# Fitting a minibinder to ribosomal protein uL24

The binder covers a surface of bacterial large ribosomal subunit protein uL24 that is built mostly from loops, with small stretches of strand and helix. Arginines and lysines give this surface a positive charge, and among them lie nonpolar side chains and a polar serine and asparagine.

Target sequence: MAARIRKGDRVVVIAGASKGREGEVLRVLPAENKAVVSGVAVAKRHTKARGMGEQGGIIQKEMPVHLSNIALIDPETKKPTRVGFRVLEDGRKVRVARKSDSVIDG

The binder has 66 residues and meets this surface with two helices and a loop.

Starting binder sequence: SEEERIGALARAAIAEGDRIVGDNDDAQEEVYDAALEAIMAVDTVRELRREYRRIIREFRRRYGNQ

Predicted complex (target, then binder):
Amino acid sequence: MAARIRKGDRVVVIAGASKGREGEVLRVLPAENKAVVSGVAVAKRHTKARGMGEQGGIIQKEMPVHLSNIALIDPETKKPTRVGFRVLEDGRKVRVARKSDSVIDG
Amino acid sequence: SEEERIGALARAAIAEGDRIVGDNDDAQEEVYDAALEAIMAVDTVRELRREYRRIIREFRRRYGNQ
């Protein structure tokens, strides 16, 4: 079962070079099943000097990671959890951490 | 890629574990915890596959046809 990940979630990387890193989801790329996570999968890119006054350099940019390679961190327990959904009495659907049954900022 | 293989292994192990323990939310969360602990503890697909085989066998023993 895949977790439902949204911008602002705290996540941990479970595979790849960034395995073990935690960060906040900056945005989700749903068509690619990827997310950009702050401080995760940071790549160095060499920029070329173009035009008058511009200088080339090295910039760092978070590269997208596949959603299957990250797990949501339950804000209550601070541990990775799967995401479930619950319909509240007022009809709103919210995300819950399956292990703690606590509502995630949804 | 190596990351894709690791992810696929994890998804397969979790799905198999969920099937073994059935509609039991607490047991399904135990499967998830074990799967994540294994993936964080090892460095290679081979090690992970070995760990998942051990984990699945253990869940099958505890929740299987007893």
């Amino acid at each position: 079962m895949a977790a439902r990940i949204r911008k602002g979630d705290r996540v941990v990387v479970i595979a790849g070079a960034s395995k073990g890193r935690e960060g906040e989801v900056l945005r989700v790329l749903p068509a690619e099943n990827k997310a950009v996570v702050s401080g995760v999968a940071v790549a160095k890119r060499h920029t070329k000097a173009r035009g008058m006054g511009e200088q080339g350099g090295i910039i760092q940019k978070e590269m997208p990671v596949h959603l299957s390679n990250i797990a949501l961190i339950d804000p209550e327990t601070k541990k990775p959890t799967r995401v479930g959904f619950r319909v509240l009495e007022d009809g709103r659907k919210v995300r819950v951490a399956r292990k703690s049954d606590s509502v995630i900022d949804g | 890629s190596e990351e894709e293989r690791i992810g696929a292994l994890a998804r397969a192990a979790i799905a198999e574990g969920d099937r073994i323990v059935g509609d039991n939310d607490d047991a399904q969360e135990e499967v998830y915890d074990a799967a994540l602990e294994a993936i964080m503890a090892v460095d290679t697909v081979r090690e992970l596959r070995r760990e998942y085989r051990r984990i699945i066998r253990e869940f099958r023993r505890r929740y299987g046809n007893q």

Every complex described here is a computed model, and every binding outcome is a prediction drawn from such models rather than a measurement. Each mutant is made from the running best and compared with it, and a mutation is carried forward only if it improves the prediction.

## 1. D25->E

Q: D25, in binder helix 2, forms a salt bridge with target R98. Is D25->E likely to harm binding?

A: No, it is likely neutral. E25 has no steady contact with the target, which suggests that this particular salt bridge is dispensable.

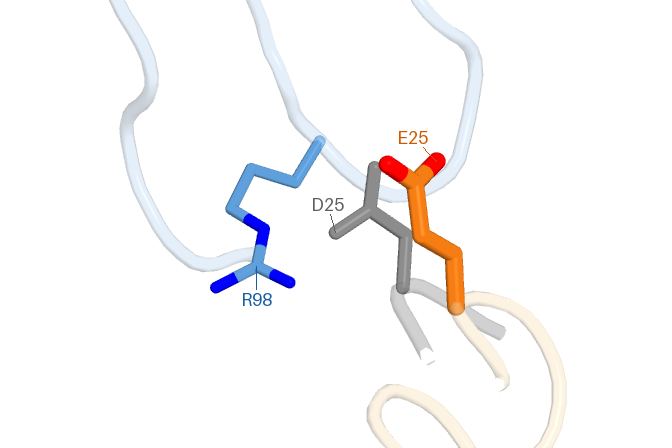
D25->E near target R98, with the old side chain in gray, the new one in orange and the target in blue. Throughout, dashed lines are the polar contacts of just the one model drawn; the text goes by what most predictions agree on, which may be fewer bonds.

## 2. Y32->N

Q: Y32, in binder helix 2, rests against target T81 and R82. Would Y32->N leave the binder holding the target any differently?

A: Yes, it is predicted to bind far more weakly. The mutant cannot be placed reliably on the target. A small, polar asparagine probably cannot replace the broad packing surface of an aromatic ring.

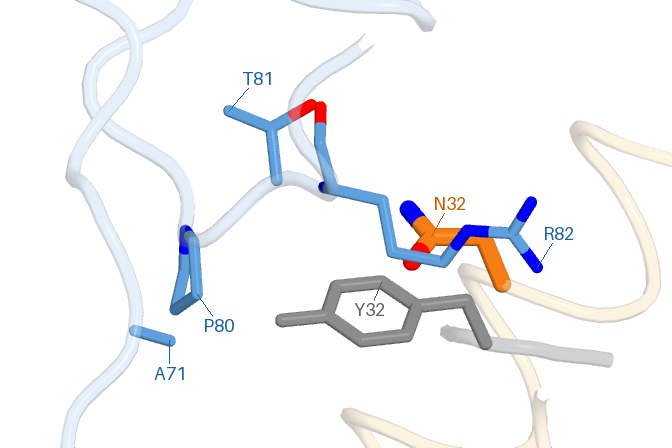
Y32->N beside target A71, P80, T81 and R82.

## 3. G7->D

Q: G7, in binder helix 1, just grazes target N69. Is the binder worse after G7->D than the running best?

A: Yes, it is predicted to bind worse. Its position on the target becomes uncertain. Glycine may mark a close approach, where aspartate's bulk or charge is hard to accommodate.

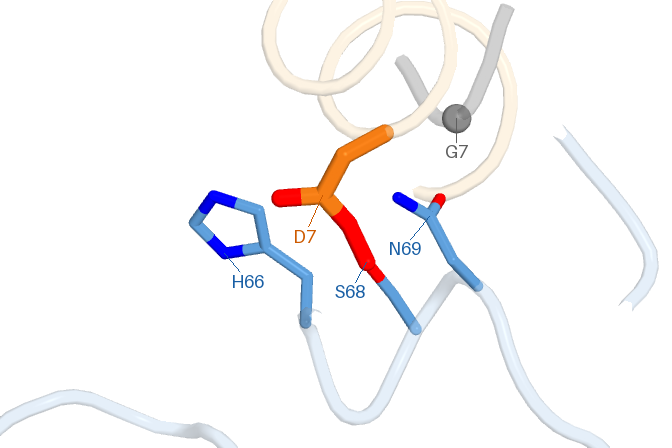
G7->D beside target H66, S68 and N69.

## 4. E29->D

Q: E29, in binder helix 2, makes salt bridges with target R82 and R98 and lies against R98 and K99. Is E29->D likely to be harmful?

A: No, likely neutral. D29 only brushes target R98 and K99, and binder D25 loses its bridge to R98. A negative charge near this basic cluster may matter more than the exact pairings.

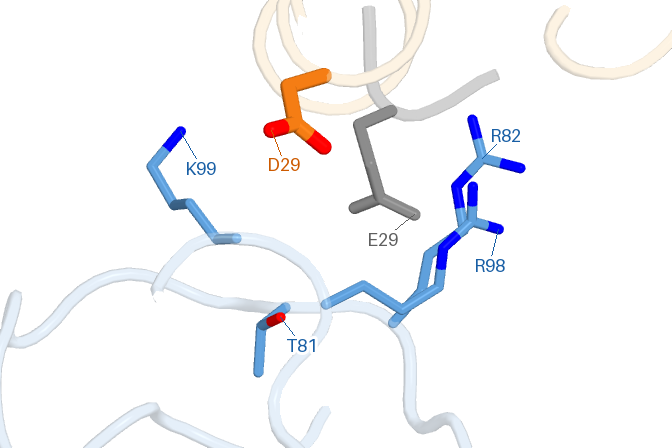
E29->D with target T81, R82, R98 and K99.

## 5. D43->N

Q: D43, in the binder's loop, makes only faint contact with target K19. Would D43->N change how well the binder binds?

A: No, predicted binding is essentially unchanged. N43 hydrogen-bonds to target K19, perhaps making up for the lost attraction between opposite charges.

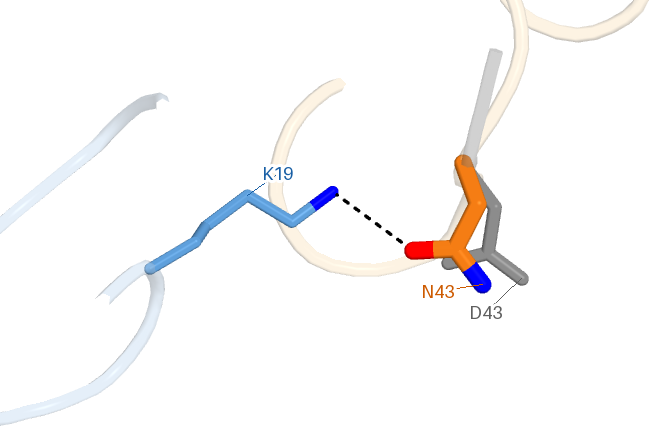
D43->N next to target K19.

## 6. E3->R

Q: E3, near the beginning of binder helix 1, sits against target G16. Does E3->R make a worse binder than the running best?

A: Yes, it is expected to bind worse. No dependable arrangement of the complex emerges. Reversing the charge plausibly works against the binder on a target already rich in positive side chains.

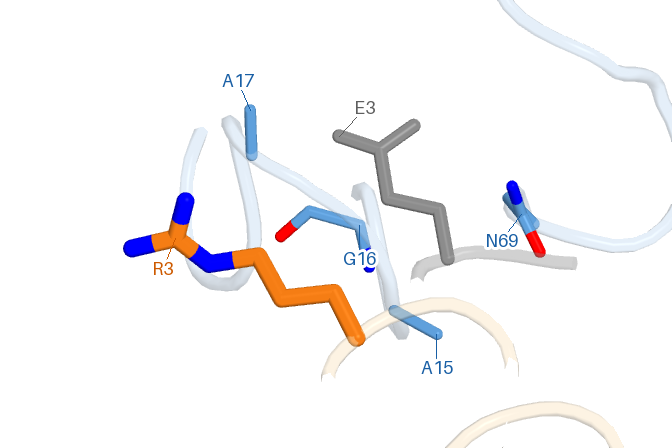
E3->R with target A15, G16, A17 and N69.

## 7. G7->S

Q: Return to G7 in binder helix 1, with its glancing contact to target N69. Is G7->S likely to hurt binding?

A: No, it is likely beneficial, and this mutant becomes the running best. S7 hydrogen-bonds to target N69. Small and uncharged, serine seems to supply a polar partner in a space that suits aspartate poorly.

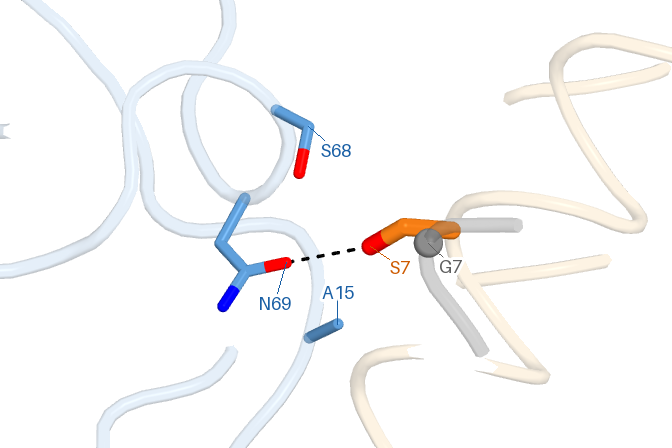
G7->S beside target A15, S68 and N69.

## 8. V42->W

Q: V42, in the binder's loop, hydrogen-bonds to target K19 through its backbone. Would V42->W bind any differently from the running best, which now carries S7?

A: Yes, more weakly in the prediction. W42 keeps the backbone bond, but binder M40 no longer lies against target K19. The large ring may disturb the neighbouring packing while adding no contact of its own.

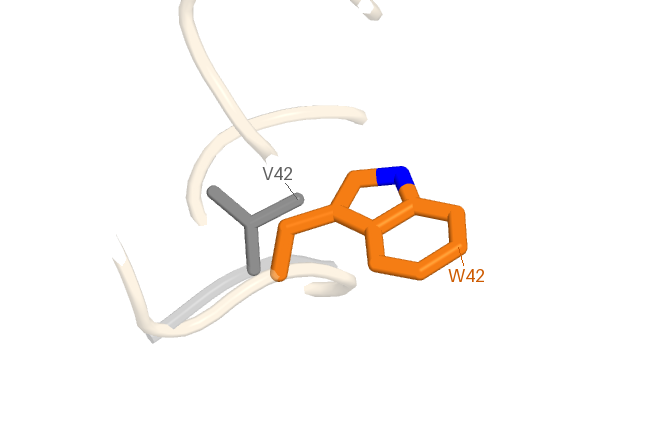
V42->W, with no target residue close enough to be drawn.

## 9. Q28->L

Q: Q28, in binder helix 2, hydrogen-bonds to target R98 and, through its backbone, to target R82. Is the binder worse off after Q28->L?

A: Yes, its computed binding is worse. L28 retains the backbone bond but loses the one to target R98, and binder E29 loses its salt bridge with target R82. Glutamine's amide may help organize these arginines, which a hydrocarbon side chain cannot do.

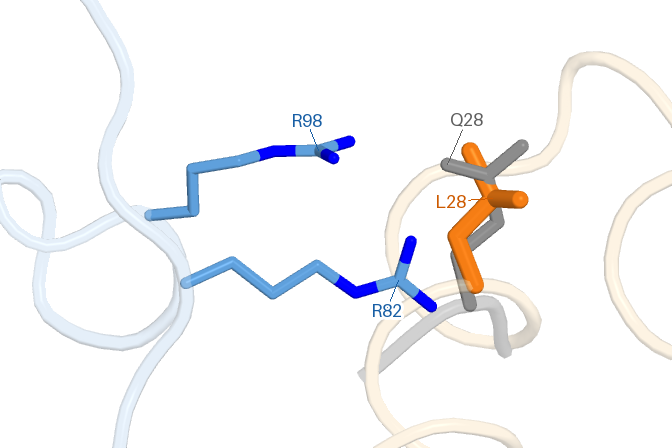
Q28->L near target R82 and R98.

## 10. Q28->Y

Q: Stay with binder Q28 and its hydrogen bonds to target R82 and R98. Is Q28->Y likely to be harmful?

A: Yes, likely very harmful. The modelled binder has no trustworthy placement. Tyrosine can form hydrogen bonds, but its rigid ring may be too bulky to offer one where glutamine does.

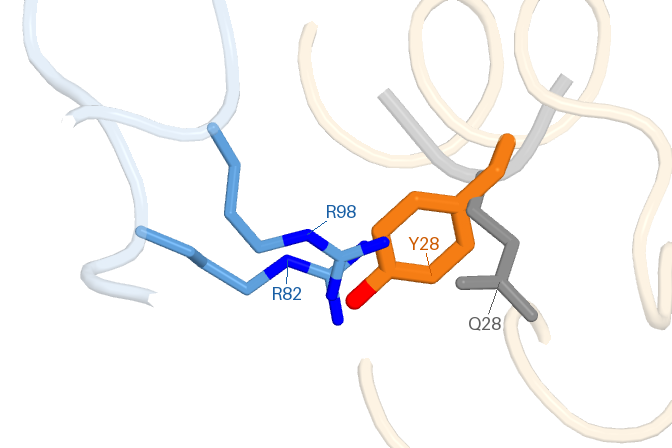
Q28->Y laid onto the earlier design's pose, with target R82 and R98.

## 11. Y32->F

Q: The ring of Y32, in binder helix 2, lies on target T81 and R82. Would Y32->F, which removes only the hydroxyl, alter binding?

A: Yes, it is predicted to weaken it. F32 still meets target T81 and R82 and adds P80, so the contacts do not explain the loss. Since asparagine fares far worse than tyrosine, both ring and hydroxyl may contribute.

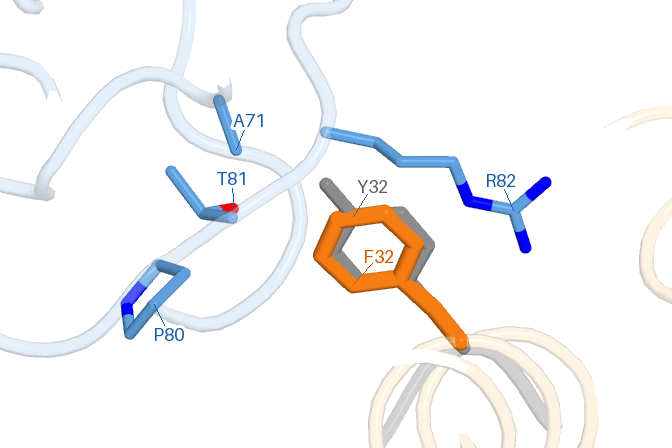
Y32->F among target A71, P80, T81 and R82.

## 12. E3->R

Q: With S7 present in binder helix 1, nearby E3 nestles against target A15 and G16 and hydrogen-bonds to target N69. Does E3->R give a worse binder in this setting?

A: Yes, predicted binding is again worse. R3 leans on target N69, but the hydrogen bond and the contacts with A15 and G16 are gone. Glutamate probably suits this spot both as a negative charge and as a hydrogen-bond acceptor.

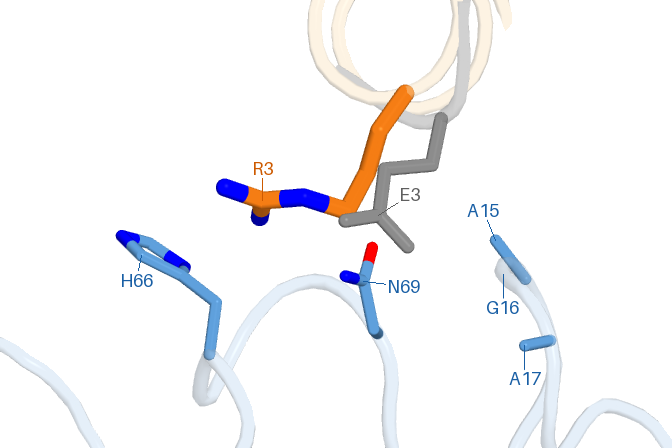
E3->R with target A15, G16, A17, H66 and N69.

## 13. M40->E

Q: M40, late in binder helix 2, packs against target I14 and K19. Is M40->E likely to damage binding?

A: Yes, and likely by a large margin. E40 scarcely reaches target K19, binder I39 comes away from target I14, and binder V42 loses its backbone bond to K19. Elsewhere, binder R11 gains a hydrogen bond to target S68, while binder E29 gains one to target T81 and a salt bridge with K99. These gains apparently cannot offset the loss of nonpolar packing around target I14.

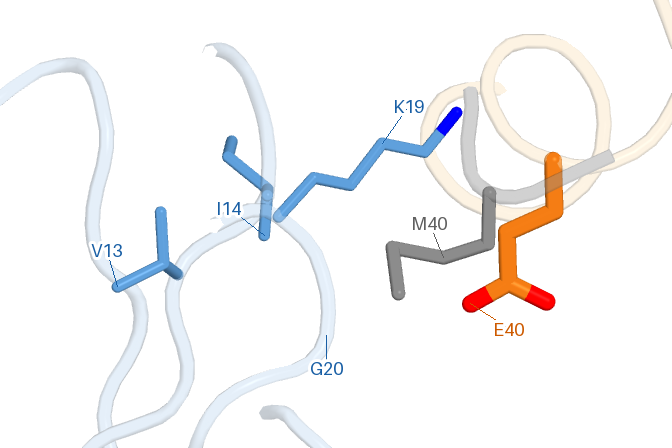
M40->E beside target V13, I14, K19 and G20.

## 14. E29->L

Q: E29, in binder helix 2, pairs its charge with target R82 and R98 and rests on R98 and K99. Would E29->L make any difference to binding?

A: Yes, the mutant is expected to bind more weakly. L29 keeps the packing but cannot form salt bridges, and binder L36 loses contact with target I14. Because aspartate is tolerated here, the missing negative charge is the likely cause.

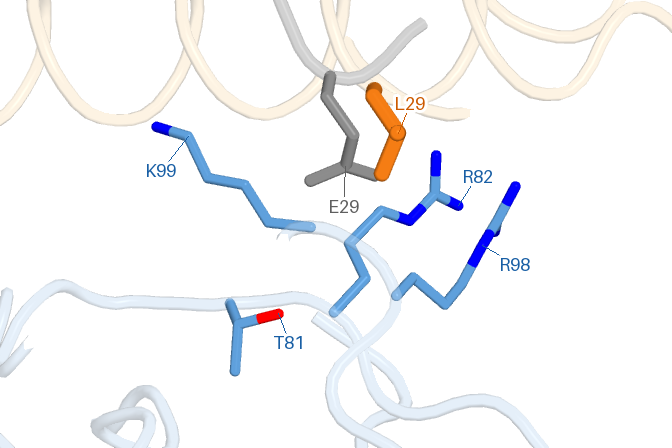
E29->L with target T81, R82, R98 and K99.

## 15. D33->R

Q: D33, in binder helix 2, forms a salt bridge with target K99. Is the binder worse after D33->R than the running best?

A: Yes, it is predicted to bind far worse. The model leaves its placement in doubt. An arginine facing target K99 presumably turns attraction into repulsion.

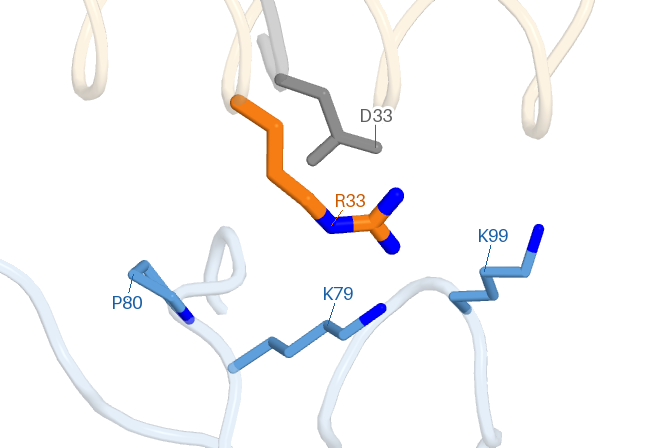
D33->R near target K79, P80 and K99.

## 16. M40->S

Q: Consider M40 in binder helix 2 again, lying against target I14 and K19. Is M40->S, which brings a small, uncharged side chain, likely to be harmful?

A: Yes, likely severely so. No reliable bound arrangement is found. Serine and glutamate both fare badly, which points to the loss of methionine's long nonpolar side chain as the shared problem.

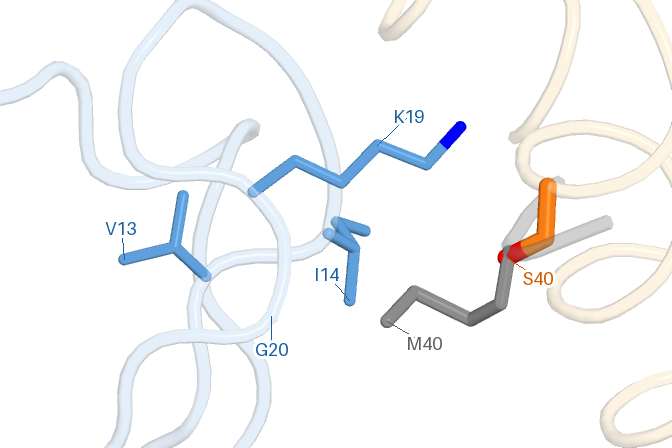
M40->S beside target V13, I14, K19 and G20.

## 17. R11->H

Q: In the running best, R11 of binder helix 1 only skims target S68. Would R11->H leave the binder binding any differently?

A: Yes, it is predicted to bind more strongly, and H11 joins S7 in the running best. H11 hydrogen-bonds to the backbone of target S68. The compact ring may fit this distance better than a long, flexible arginine, and shedding positive charge may also help.

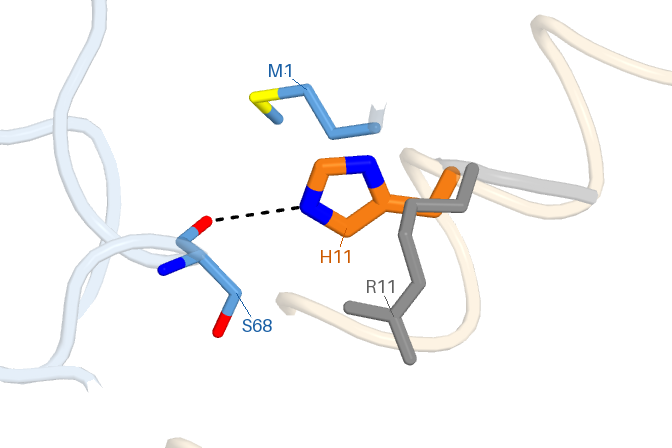
R11->H with target M1 and S68.

## 18. I6->L

Q: I6, in binder helix 1, is in marginal contact with target A15 in the running best. Does I6->L make a worse binder?

A: No, it is predicted to bind better, and the mutation is kept. L6 touches target A15 just as lightly, so its own contacts do not explain the gain. Binder H11 now also packs against target S68, suggesting a subtle change in how the helix sits.

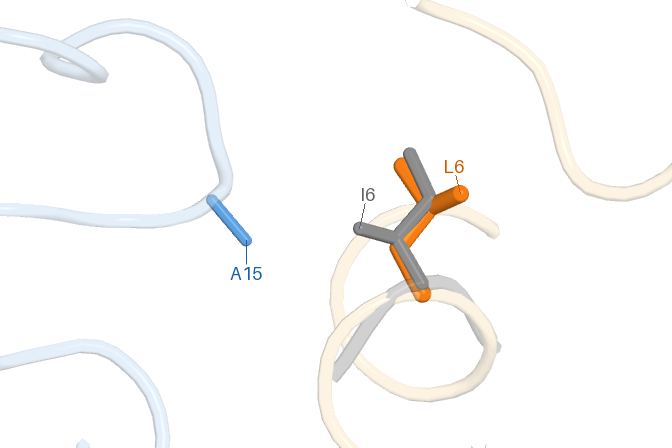
I6->L next to target A15.

## What this target wants from a binder

The best design overall carries G7->S, R11->H and I6->L, all in helix 1. It is predicted to bind far better than the start, and its interface is modelled with confidence.

Final binder sequence: SEEERLSALAHAAIAEGDRIVGDNDDAQEEVYDAALEAIMAVDTVRELRREYRRIIREFRRRYGNQ

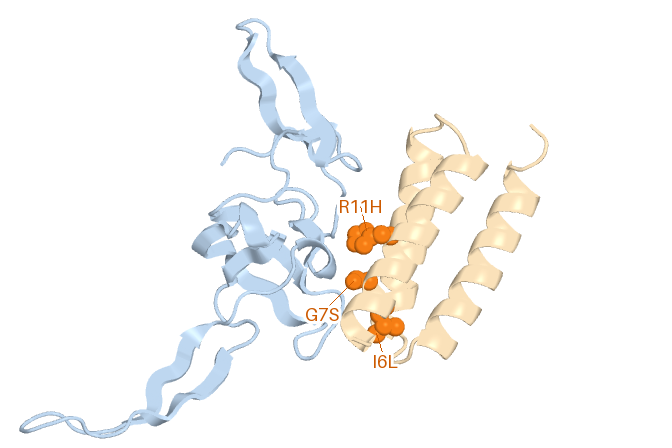
The whole final complex, with the target in pale blue, the binder in pale orange and the side chains that differ from the start as orange spheres.

Opposite target R82, R98 and K99, the predictions favor an acidic, hydrogen-bonding face on binder helix 2: glutamine at 28, glutamate or aspartate at 29, and aspartate at 33. Binder positions 25 and 43 are more forgiving, at least of conservative mutations.

For packing, they favor tyrosine at binder position 32, over target T81 and R82, and the long nonpolar methionine at 40, against target I14 and K19. Binder L36 and I39 add packing in the model, while the backbones of I39 and V42 hold target K19.

Along binder helix 1, they favor glutamate at 3 and a small serine at 7, both bonding to target N69, with histidine at 11 against target S68 and leucine at 6.

The binder changes they warn against are arginine at 3 or 33, aspartate at 7, leucine at 28 or 29, large aromatic rings at 28 or 42, trimming the tyrosine at 32, and a polar or acidic replacement for the methionine at 40.